Nanobody variants against an Actinomycetota amidohydrolase

Target amidohydrolase sequence: MAGIHDVNVIDLVTHFPESGEYALIMIETRPWTDSPEQLFQLREKINNYAMFAMDEGMIRAYPQAAGKPLCIRLDCPNPPSTQVAGLIEHARQYLADYKIRFVVNVLG

Starting nanobody sequence: QLQLVESGGGLVQAGGSMRLSCAASGSISDYIMGWHRQAPGKQRELVAAIGRGARLYDDSVKGRFTISRDNTKNTVYLQMNSLKVEDTAVYYCARRFGVDYGDAYWGQGTQVTVSS

Predicted structure:
Amino acid sequence: MAGIHDVNVIDLVTHFPESGEYALIMIETRPWTDSPEQLFQLREKINNYAMFAMDEGMIRAYPQAAGKPLCIRLDCPNPPSTQVAGLIEHARQYLADYKIRFVVNVLG
Amino acid sequence: QLQLVESGGGLVQAGGSMRLSCAASGSISDYIMGWHRQAPGKQRELVAAIGRGARLYDDSVKGRFTISRDNTKNTVYLQMNSLKVEDTAVYYCARRFGVDYGDAYWGQGTQVTVSS
């Protein structure tokens, strides 16, 4: 059930020992097409990840994340398009208010 | 169109306490809510934010301010203790709608003045 298409799922949670951050990872396996549906899914996925990061339930599920810095990472197969990159920049600004980094990791 | 109305501000002596309230005209339960402040001549800055129970504070207010919410009343609170002159500002309640739906909805603000 991993993927941006499933907007209500946290795809992966991991710890980065070097930075001390916990990462909430979202995975896109489809190429970027700028379809309204794909953009909607990305936006909703980002919003749901932000709410999970600000949820007491995260600490119950991952108690070792308590007090640690958080980031949200998007793993994707190719570099984001201009339109997706604009959405990502808005997400970085939005998440920065909550001290959450947003990182894009291109796998290809 | 969501409306946010702040209340509870006023004049208080340093070392005192004050509680701000933010009444929303609609549901806030699925949104991160925040308090920001703007001192004269300064940029608006985040003071505190609250999601589904998790809370975040600017370092300048940690240990003195507490954000809370009551989703059944669509209301957010900021309890401010051990107030300092540096806390003097207009305090704004905000609901961030999320990425790509524009900026936060803002209230009109409530003045907090801390006298020495």
């Amino acid at each position: 059930m991993a993927g941006i298409h499933d907007v209500n799922v946290i795809d992966l949670v991991t710890h980065f020992p070097e930075s001390g951050e916990y990462a909430l990872i979202m995975i896109e396996t489809r190429p970027w097409t700028d379809s309204p549906e794909q953009l909607f899914q990305l936006r909703e996925k980002i919003n749901n990840y932000a709410m999970f990061a600000m949820d007491e339930g995260m600490i119950r599920a991952y108690p070792q994340a308590a007090g640690k810095p958080l980031c949200i990472r998007l793993d994707c197969p190719n570099p984001p398009s201009t339109q997706v990159a604009g959405l990502i920049e808005h997400a970085r600004q939005y998440l920065a208010d909550y001290k959450i980094r947003f990182v894009v990791n291109v796998l290809g | 169109q969501l409306q946010l109305v702040e209340s509870g501000g006023g004049l208080v002596q340093a070392g005192g306490s004050m509680r701000l309230s933010c009444a929303a005209s609609g549901s806030i339960s699925d949104y991160i809510m925040g308090w920001h402040r703007q001192a004269p001549g300064k940029q608006r800055e985040l003071v505190a934010a609250i999601g589904r129970g998790a809370r975040l504070y600017d370092d300048s207010v940690k240990g003195r301010f507490t954000i809370s919410r009551d989703n059944t009343k669509n209301t957010v609170y900021l309890q401010m203790n051990s107030l300092k002159v540096e806390d003097t500002a207009v305090y704004y309640c905000a609901r961030r709608f999320g990425v790509d739906y524009g900026d936060a909805y803002w209230g009109q603000g409530t003045q907090v003045t801390v006298s020495s």

The target site is mostly helical. It offers nonpolar and aromatic side chains, including Ile46, Met51, Met54, Leu87, Tyr94 and Tyr98, among polar and charged ones such as Arg43, Asn47, Asp55, Asp97 and Lys99. Every structure and effect on binding here is a computed estimate, presumably reasonable but never measured. All mutations are in the binder, mostly in its binding loops, CDR1 to CDR3. Each step modifies the running best, initially the starting nanobody, which has no reliably predicted position on the target.

Step 1. Is the variant with p.Arg52Val in CDR2 and p.Val99Leu in CDR3 a poorer binder than the running best? Result: Yes, it is predicted to be poorer. One mutation removes a positive charge and the other enlarges a nonpolar side chain. Neither design is placed reliably, so contacts cannot explain the decline.

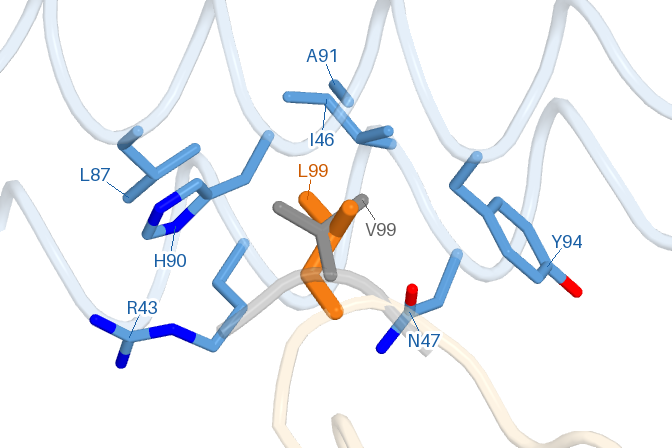
The binder's p.Val99Leu, old side chain gray and new orange, with target residues including Ile46, Leu87 and Tyr94 in blue. Here and below, any dashes link polar atoms that lie close in one sampled model; some don't hold up in repeat predictions, and the text doesn't count them.

Step 2. What's the binding verdict on p.Gly53Asn in CDR2 with p.Arg96Leu in CDR3? Result: Unfavorable, with weaker predicted binding. The binder gives up a flexible glycine and a charged arginine, but its placement stays uncertain and neither mutation can be singled out.

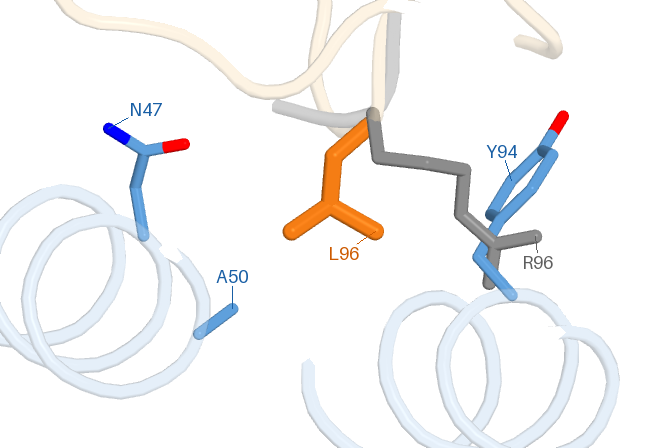
The binder's p.Arg96Leu with target Asn47, Ala50 and Tyr94, the old binder overlaid on the new pose.

Step 3. True or false: p.Arg52Glu in CDR2 with p.Val99Thr in CDR3 would cost the binder some binding. Result: True, binding is predicted to fall. Glutamate reverses a charge, while threonine puts a hydroxyl on a valine-like shape. There is no dependable interface to show which matters.

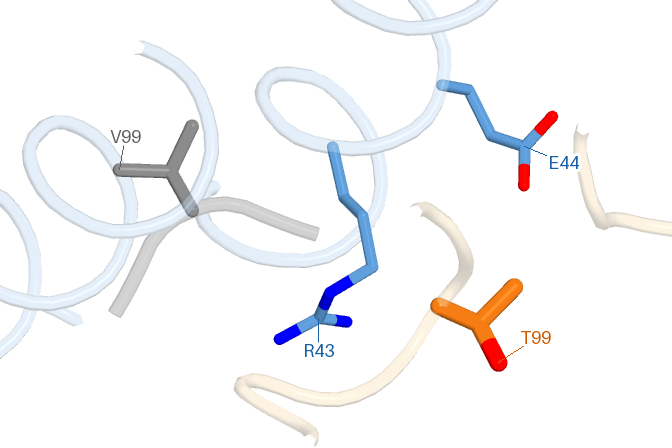
The binder's p.Val99Thr with target Arg43 and Glu44, the old binder overlaid on the new pose.

Step 4. Does p.Leu56Trp in CDR2 make a poorer binder than the running best? Result: Yes, a poorer one in the prediction. A bulky ring may be unwelcome here, though without a trustworthy placement that is only an inference.

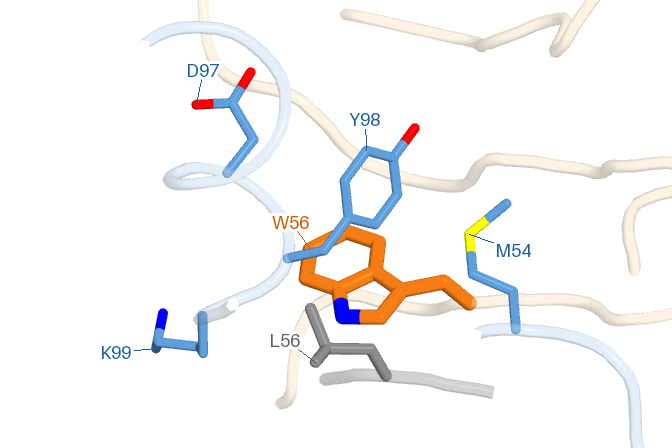
The binder's p.Leu56Trp with target Met54, Asp97, Tyr98 and Lys99.

Step 5. What's the verdict on p.Ala54Ser in CDR2 with p.Val99Leu in CDR3? Result: Unfavorable, as modelled binding weakens. The pair adds a hydroxyl to one loop and bulk to the other, and the complex remains too uncertain to supply a reason.

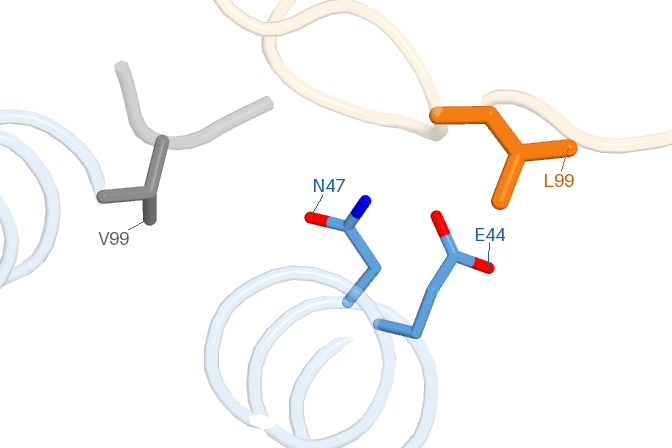
The binder's p.Val99Leu with target Glu44 and Asn47, the old binder overlaid on the new pose.

Step 6. True or false: p.Gly53Tyr with p.Tyr57Ala, both in CDR2, would cost some binding. Result: True, a loss is predicted, and the starting design remains the running best. The loop gains a ring at one position and loses one at another, with no credible contacts to interpret.

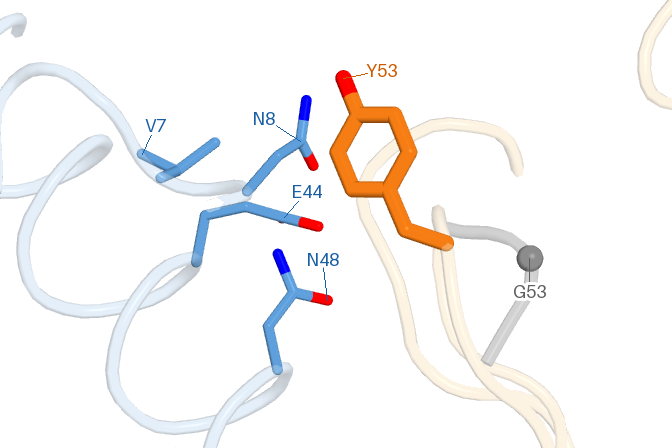
The binder's p.Gly53Tyr with target Val7, Asn8, Glu44 and Asn48, the old binder overlaid on the new pose.

Step 7. Is the variant with p.Leu56Val in CDR2 and p.Tyr101Arg in CDR3 a poorer binder? Result: No, it is predicted to be far better and becomes the running best. The binder now has a well-defined position, with its Val56 against target Met54, Tyr98 and Lys99, while its Arg101 makes no consistent contact. A compact nonpolar residue may suit this patch, which would fit the tryptophan result in step 4, but the two mutations' contributions cannot be separated.

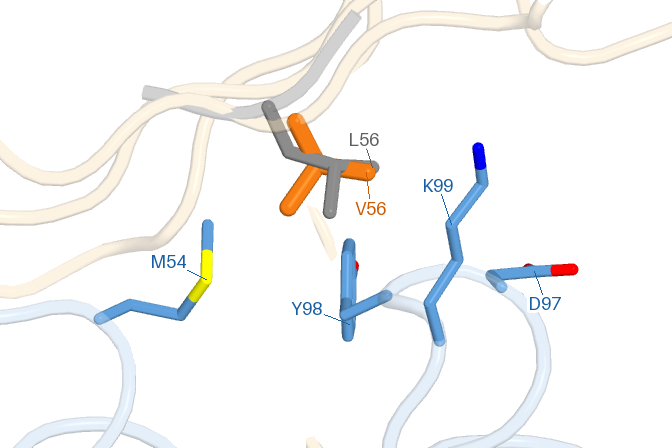
The binder's p.Leu56Val with target Met54, Asp97, Tyr98 and Lys99.

Step 8. What's the binding verdict on p.Arg55Thr in CDR2? Result: Indifferent, with no real change predicted, so the running best stands. The arginine has no lasting contact and the threonine only grazes target Met54, suggesting a position at the margin of the interface.

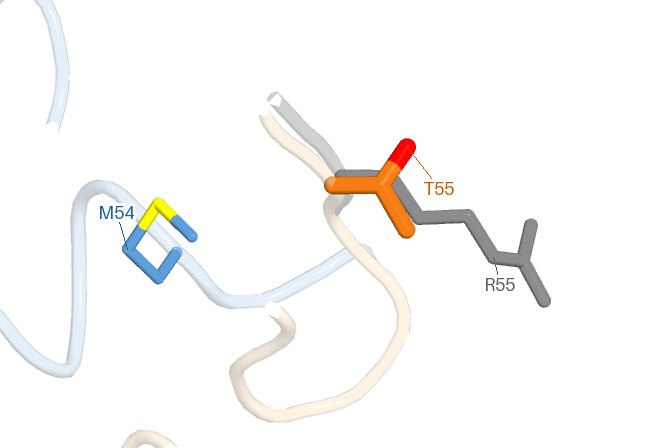
The binder's p.Arg55Thr with target Met54.

Step 9. True or false: p.Phe97Gly in CDR3 would cost some binding. Result: False; predicted binding rises greatly, and the mutation is kept. The phenylalanine has no stable hold on the target, whereas the glycine's backbone hydrogen-bonds to target Tyr94. Binder Asp100 gains a backbone hydrogen bond to target Arg43, although binder Arg96 stops resting against target Tyr94. Trading an idle ring for flexibility plausibly lets the loop settle into a better fit.

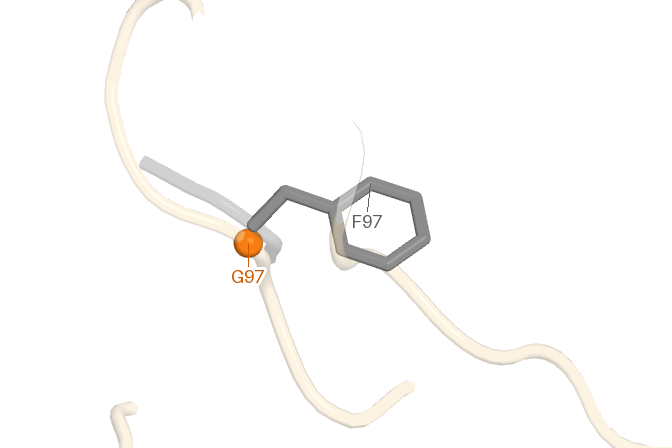
The binder's p.Phe97Gly, with no target residue near enough to draw.

Step 10. Is the CDR1 variant p.Ile32Phe a poorer binder than the running best? Result: Yes, it is computed to be far poorer. The isoleucine nestles against target Met51, Met54 and Tyr98, and phenylalanine reaches Ala50 and Tyr94 as well. Binder Arg96 returns to target Tyr94, while binder Gly97 loses its hydrogen bond there. The larger ring may disturb the seating of CDR3, outweighing its extra contact.

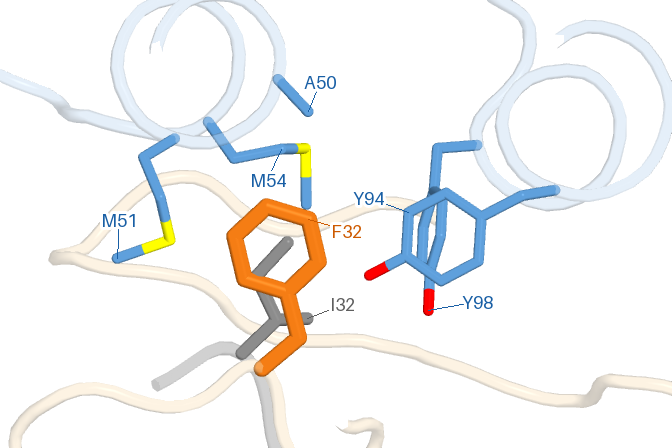
The binder's p.Ile32Phe with target Ala50, Met51, Met54, Tyr94 and Tyr98.

Step 11. What's the verdict on p.Arg96Gly with p.Val99Leu, both in CDR3? Result: Unfavorable, with much weaker binding expected. Glycine forfeits the arginine's salt bridge to target Asp97 and hydrogen bond to target Tyr98. Leucine keeps the backbone bond to target Asn47, but its packing shifts from target Asn47 and Tyr94 toward Arg43, Ile46 and Leu87. Both backbone bonds from step 9 disappear, though binder Asp100 gains a salt bridge to target Arg43. Either the missing polar contacts or the altered packing could be responsible.

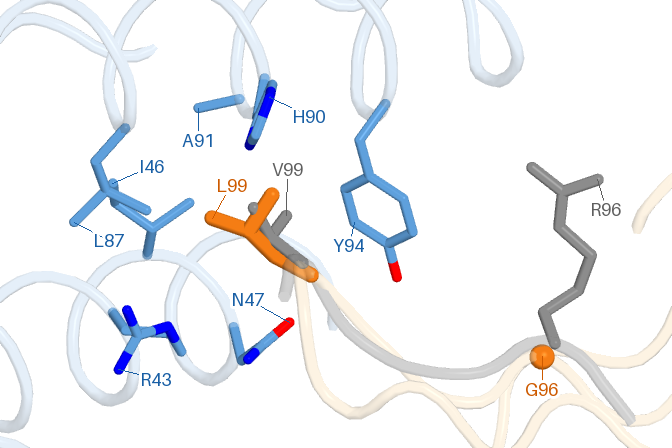
The binder's p.Val99Leu and p.Arg96Gly with target residues including Arg43, Asn47, Leu87 and Tyr94.

Step 12. True or false: p.Asp30Asn in CDR1 with p.Arg55Thr in CDR2 would cost some binding. Result: False; a gain is predicted, and both mutations carry forward. Binder residue 30 only brushes target Met51 before and after, and Thr55 skims target Met54. Elsewhere, binder Arg96 leans onto target Asp97, binder Val99 trades packing against target Asn47 for Arg43 and Ile46, and the backbone bonds from step 9 are lost, so they seem dispensable. The neutral step 8 hints that removing the charge at position 30 helps, but that comparison used an earlier design, and the contacts give no clear explanation.

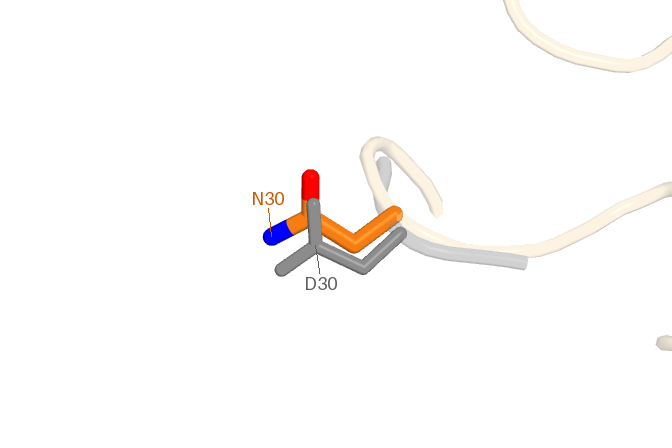
The binder's p.Asp30Asn, with no target residue near enough to draw.

Step 13. Is the CDR3 variant p.Asp100Glu a poorer binder than the running best? Result: Yes, it is modelled as poorer. Aspartate forms a salt bridge with target Arg43; the longer glutamate instead lies against target Arg43, Leu87 and His90, hydrogen-bonding to the histidine. Among other shifts, binder Arg101 gains a salt bridge to target Glu44, and binder Arg96 loses its hydrogen bond to target Tyr98. Since the charge is unchanged, side-chain length appears to matter.

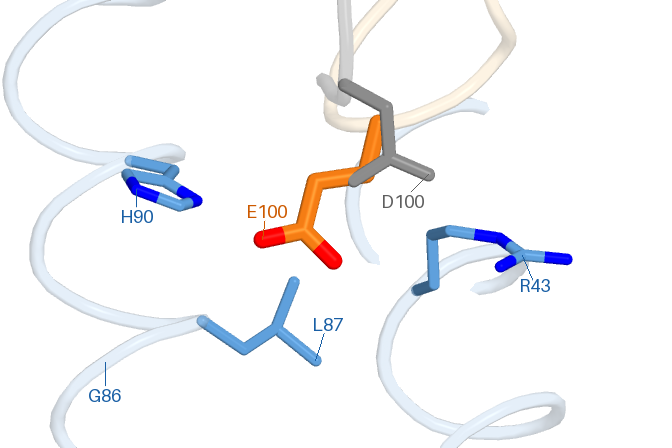
The binder's p.Asp100Glu with target Arg43, Gly86, Leu87 and His90.

Step 14. What's the binding verdict on p.Arg96Gln in CDR3? Result: Indifferent; predicted binding is about the same, and arginine stays. Glutamine gives up the salt bridge and packing with target Asp97 but preserves the hydrogen bond to target Tyr98. That bond may count for more than the charge, consistent with the declines in variants carrying leucine or glycine here.

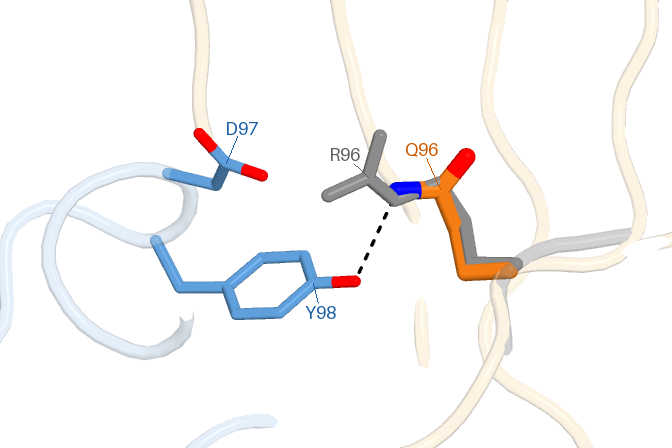
The binder's p.Arg96Gln with target Asp97 and Tyr98.

Step 15. True or false: p.Ala54Glu in CDR2 with p.Gly98Trp in CDR3 would cost some binding. Result: True, and the predicted loss is large. Beforehand, binder Ala54 sits against target Met54, and binder Gly98 lightly meets target Asn47 and Tyr94. Afterwards the binder cannot be placed reliably. A charge beside methionine or a ring in a tight space could each be the cause.

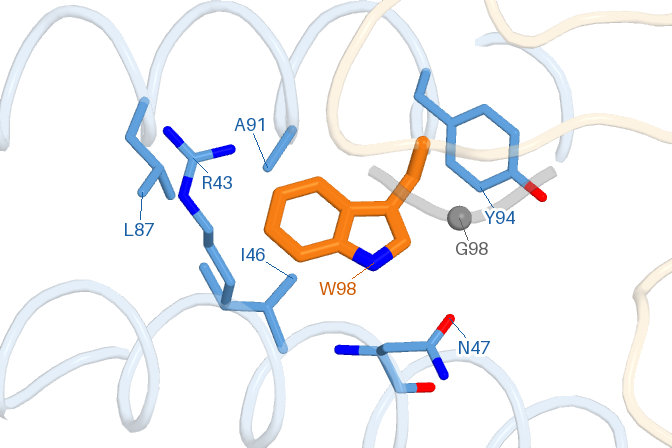
The binder's p.Gly98Trp with target residues including Ile46, Asn47, Leu87 and Tyr94.

Step 16. Does p.Ala54Gly in CDR2 with p.Gly98Tyr in CDR3 make a poorer binder? Result: Yes, far poorer by prediction. The methyl group that meets target Met54 is gone, a ring again replaces the binder's glycine, and the placement becomes uncertain. Crowding at binder position 98 would fit both this step and step 15, but neither isolates it.

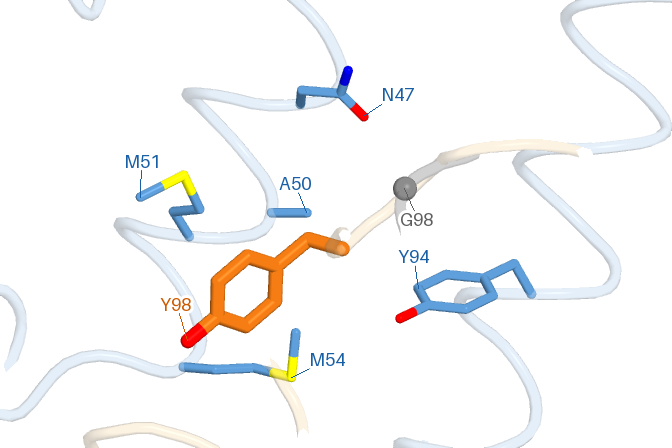
The binder's p.Gly98Tyr with target Asn47, Ala50, Met51, Met54 and Tyr94.

Step 17. What's the verdict on p.Gly51Ala with p.Ala54Ser, both in CDR2? Result: Unfavorable, with far weaker computed binding. Both original residues touch target Met54, the glycine only faintly, and the variant has no dependable position. There may be little tolerance for an added methyl or hydroxyl around that methionine.

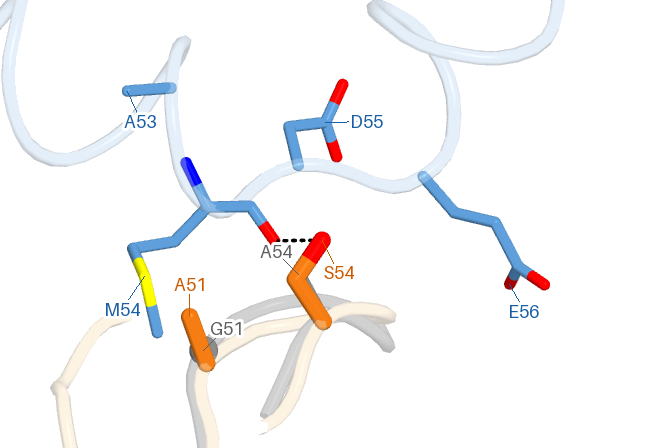
The binder's p.Ala54Ser and p.Gly51Ala with target Ala53, Met54, Asp55 and Glu56.

The best design overall comes from step 12. It carries p.Asp30Asn, p.Arg55Thr, p.Leu56Val, p.Phe97Gly and p.Tyr101Arg, and is predicted to bind far better than the start, through a confidently modelled interface.

Its sequence: QLQLVESGGGLVQAGGSMRLSCAASGSISNYIMGWHRQAPGKQRELVAAIGRGATVYDDSVKGRFTISRDNTKNTVYLQMNSLKVEDTAVYYCARRGGVDRGDAYWGQGTQVTVSS

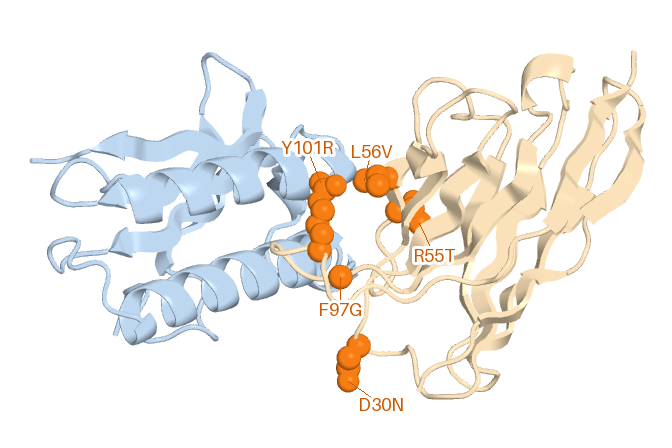
The whole final complex, target pale blue and binder pale orange, with side chains that differ from the start as orange spheres.

What, then, does this target want? The predictions favor compact nonpolar side chains around target Met54 and Tyr98, supplied by binder Ile32, Ala49, Ala54 and Val56. Binder Val99 covers another patch, including target Ile46, Leu87 and Tyr94, while its backbone bonds to target Asn47.

Complementary charges complete the modelled interface: binder Arg52 pairs with target Asp55 and makes backbone bonds to its neighbors, binder Asp59 pairs with target Lys99, binder Asp100 with target Arg43, and binder Arg96 and Arg101 with target Asp97. Glutamine serves about as well at binder position 96.

Within the binder, the predictions also favor glycine at 97 and the uncharged pair Asn30 and Thr55. They disfavor large rings at 32 and 56 and a longer acid at 100. On the less certain evidence of paired mutations, they favor leaving Gly51, Ala54, Gly98 and Val99 as they are.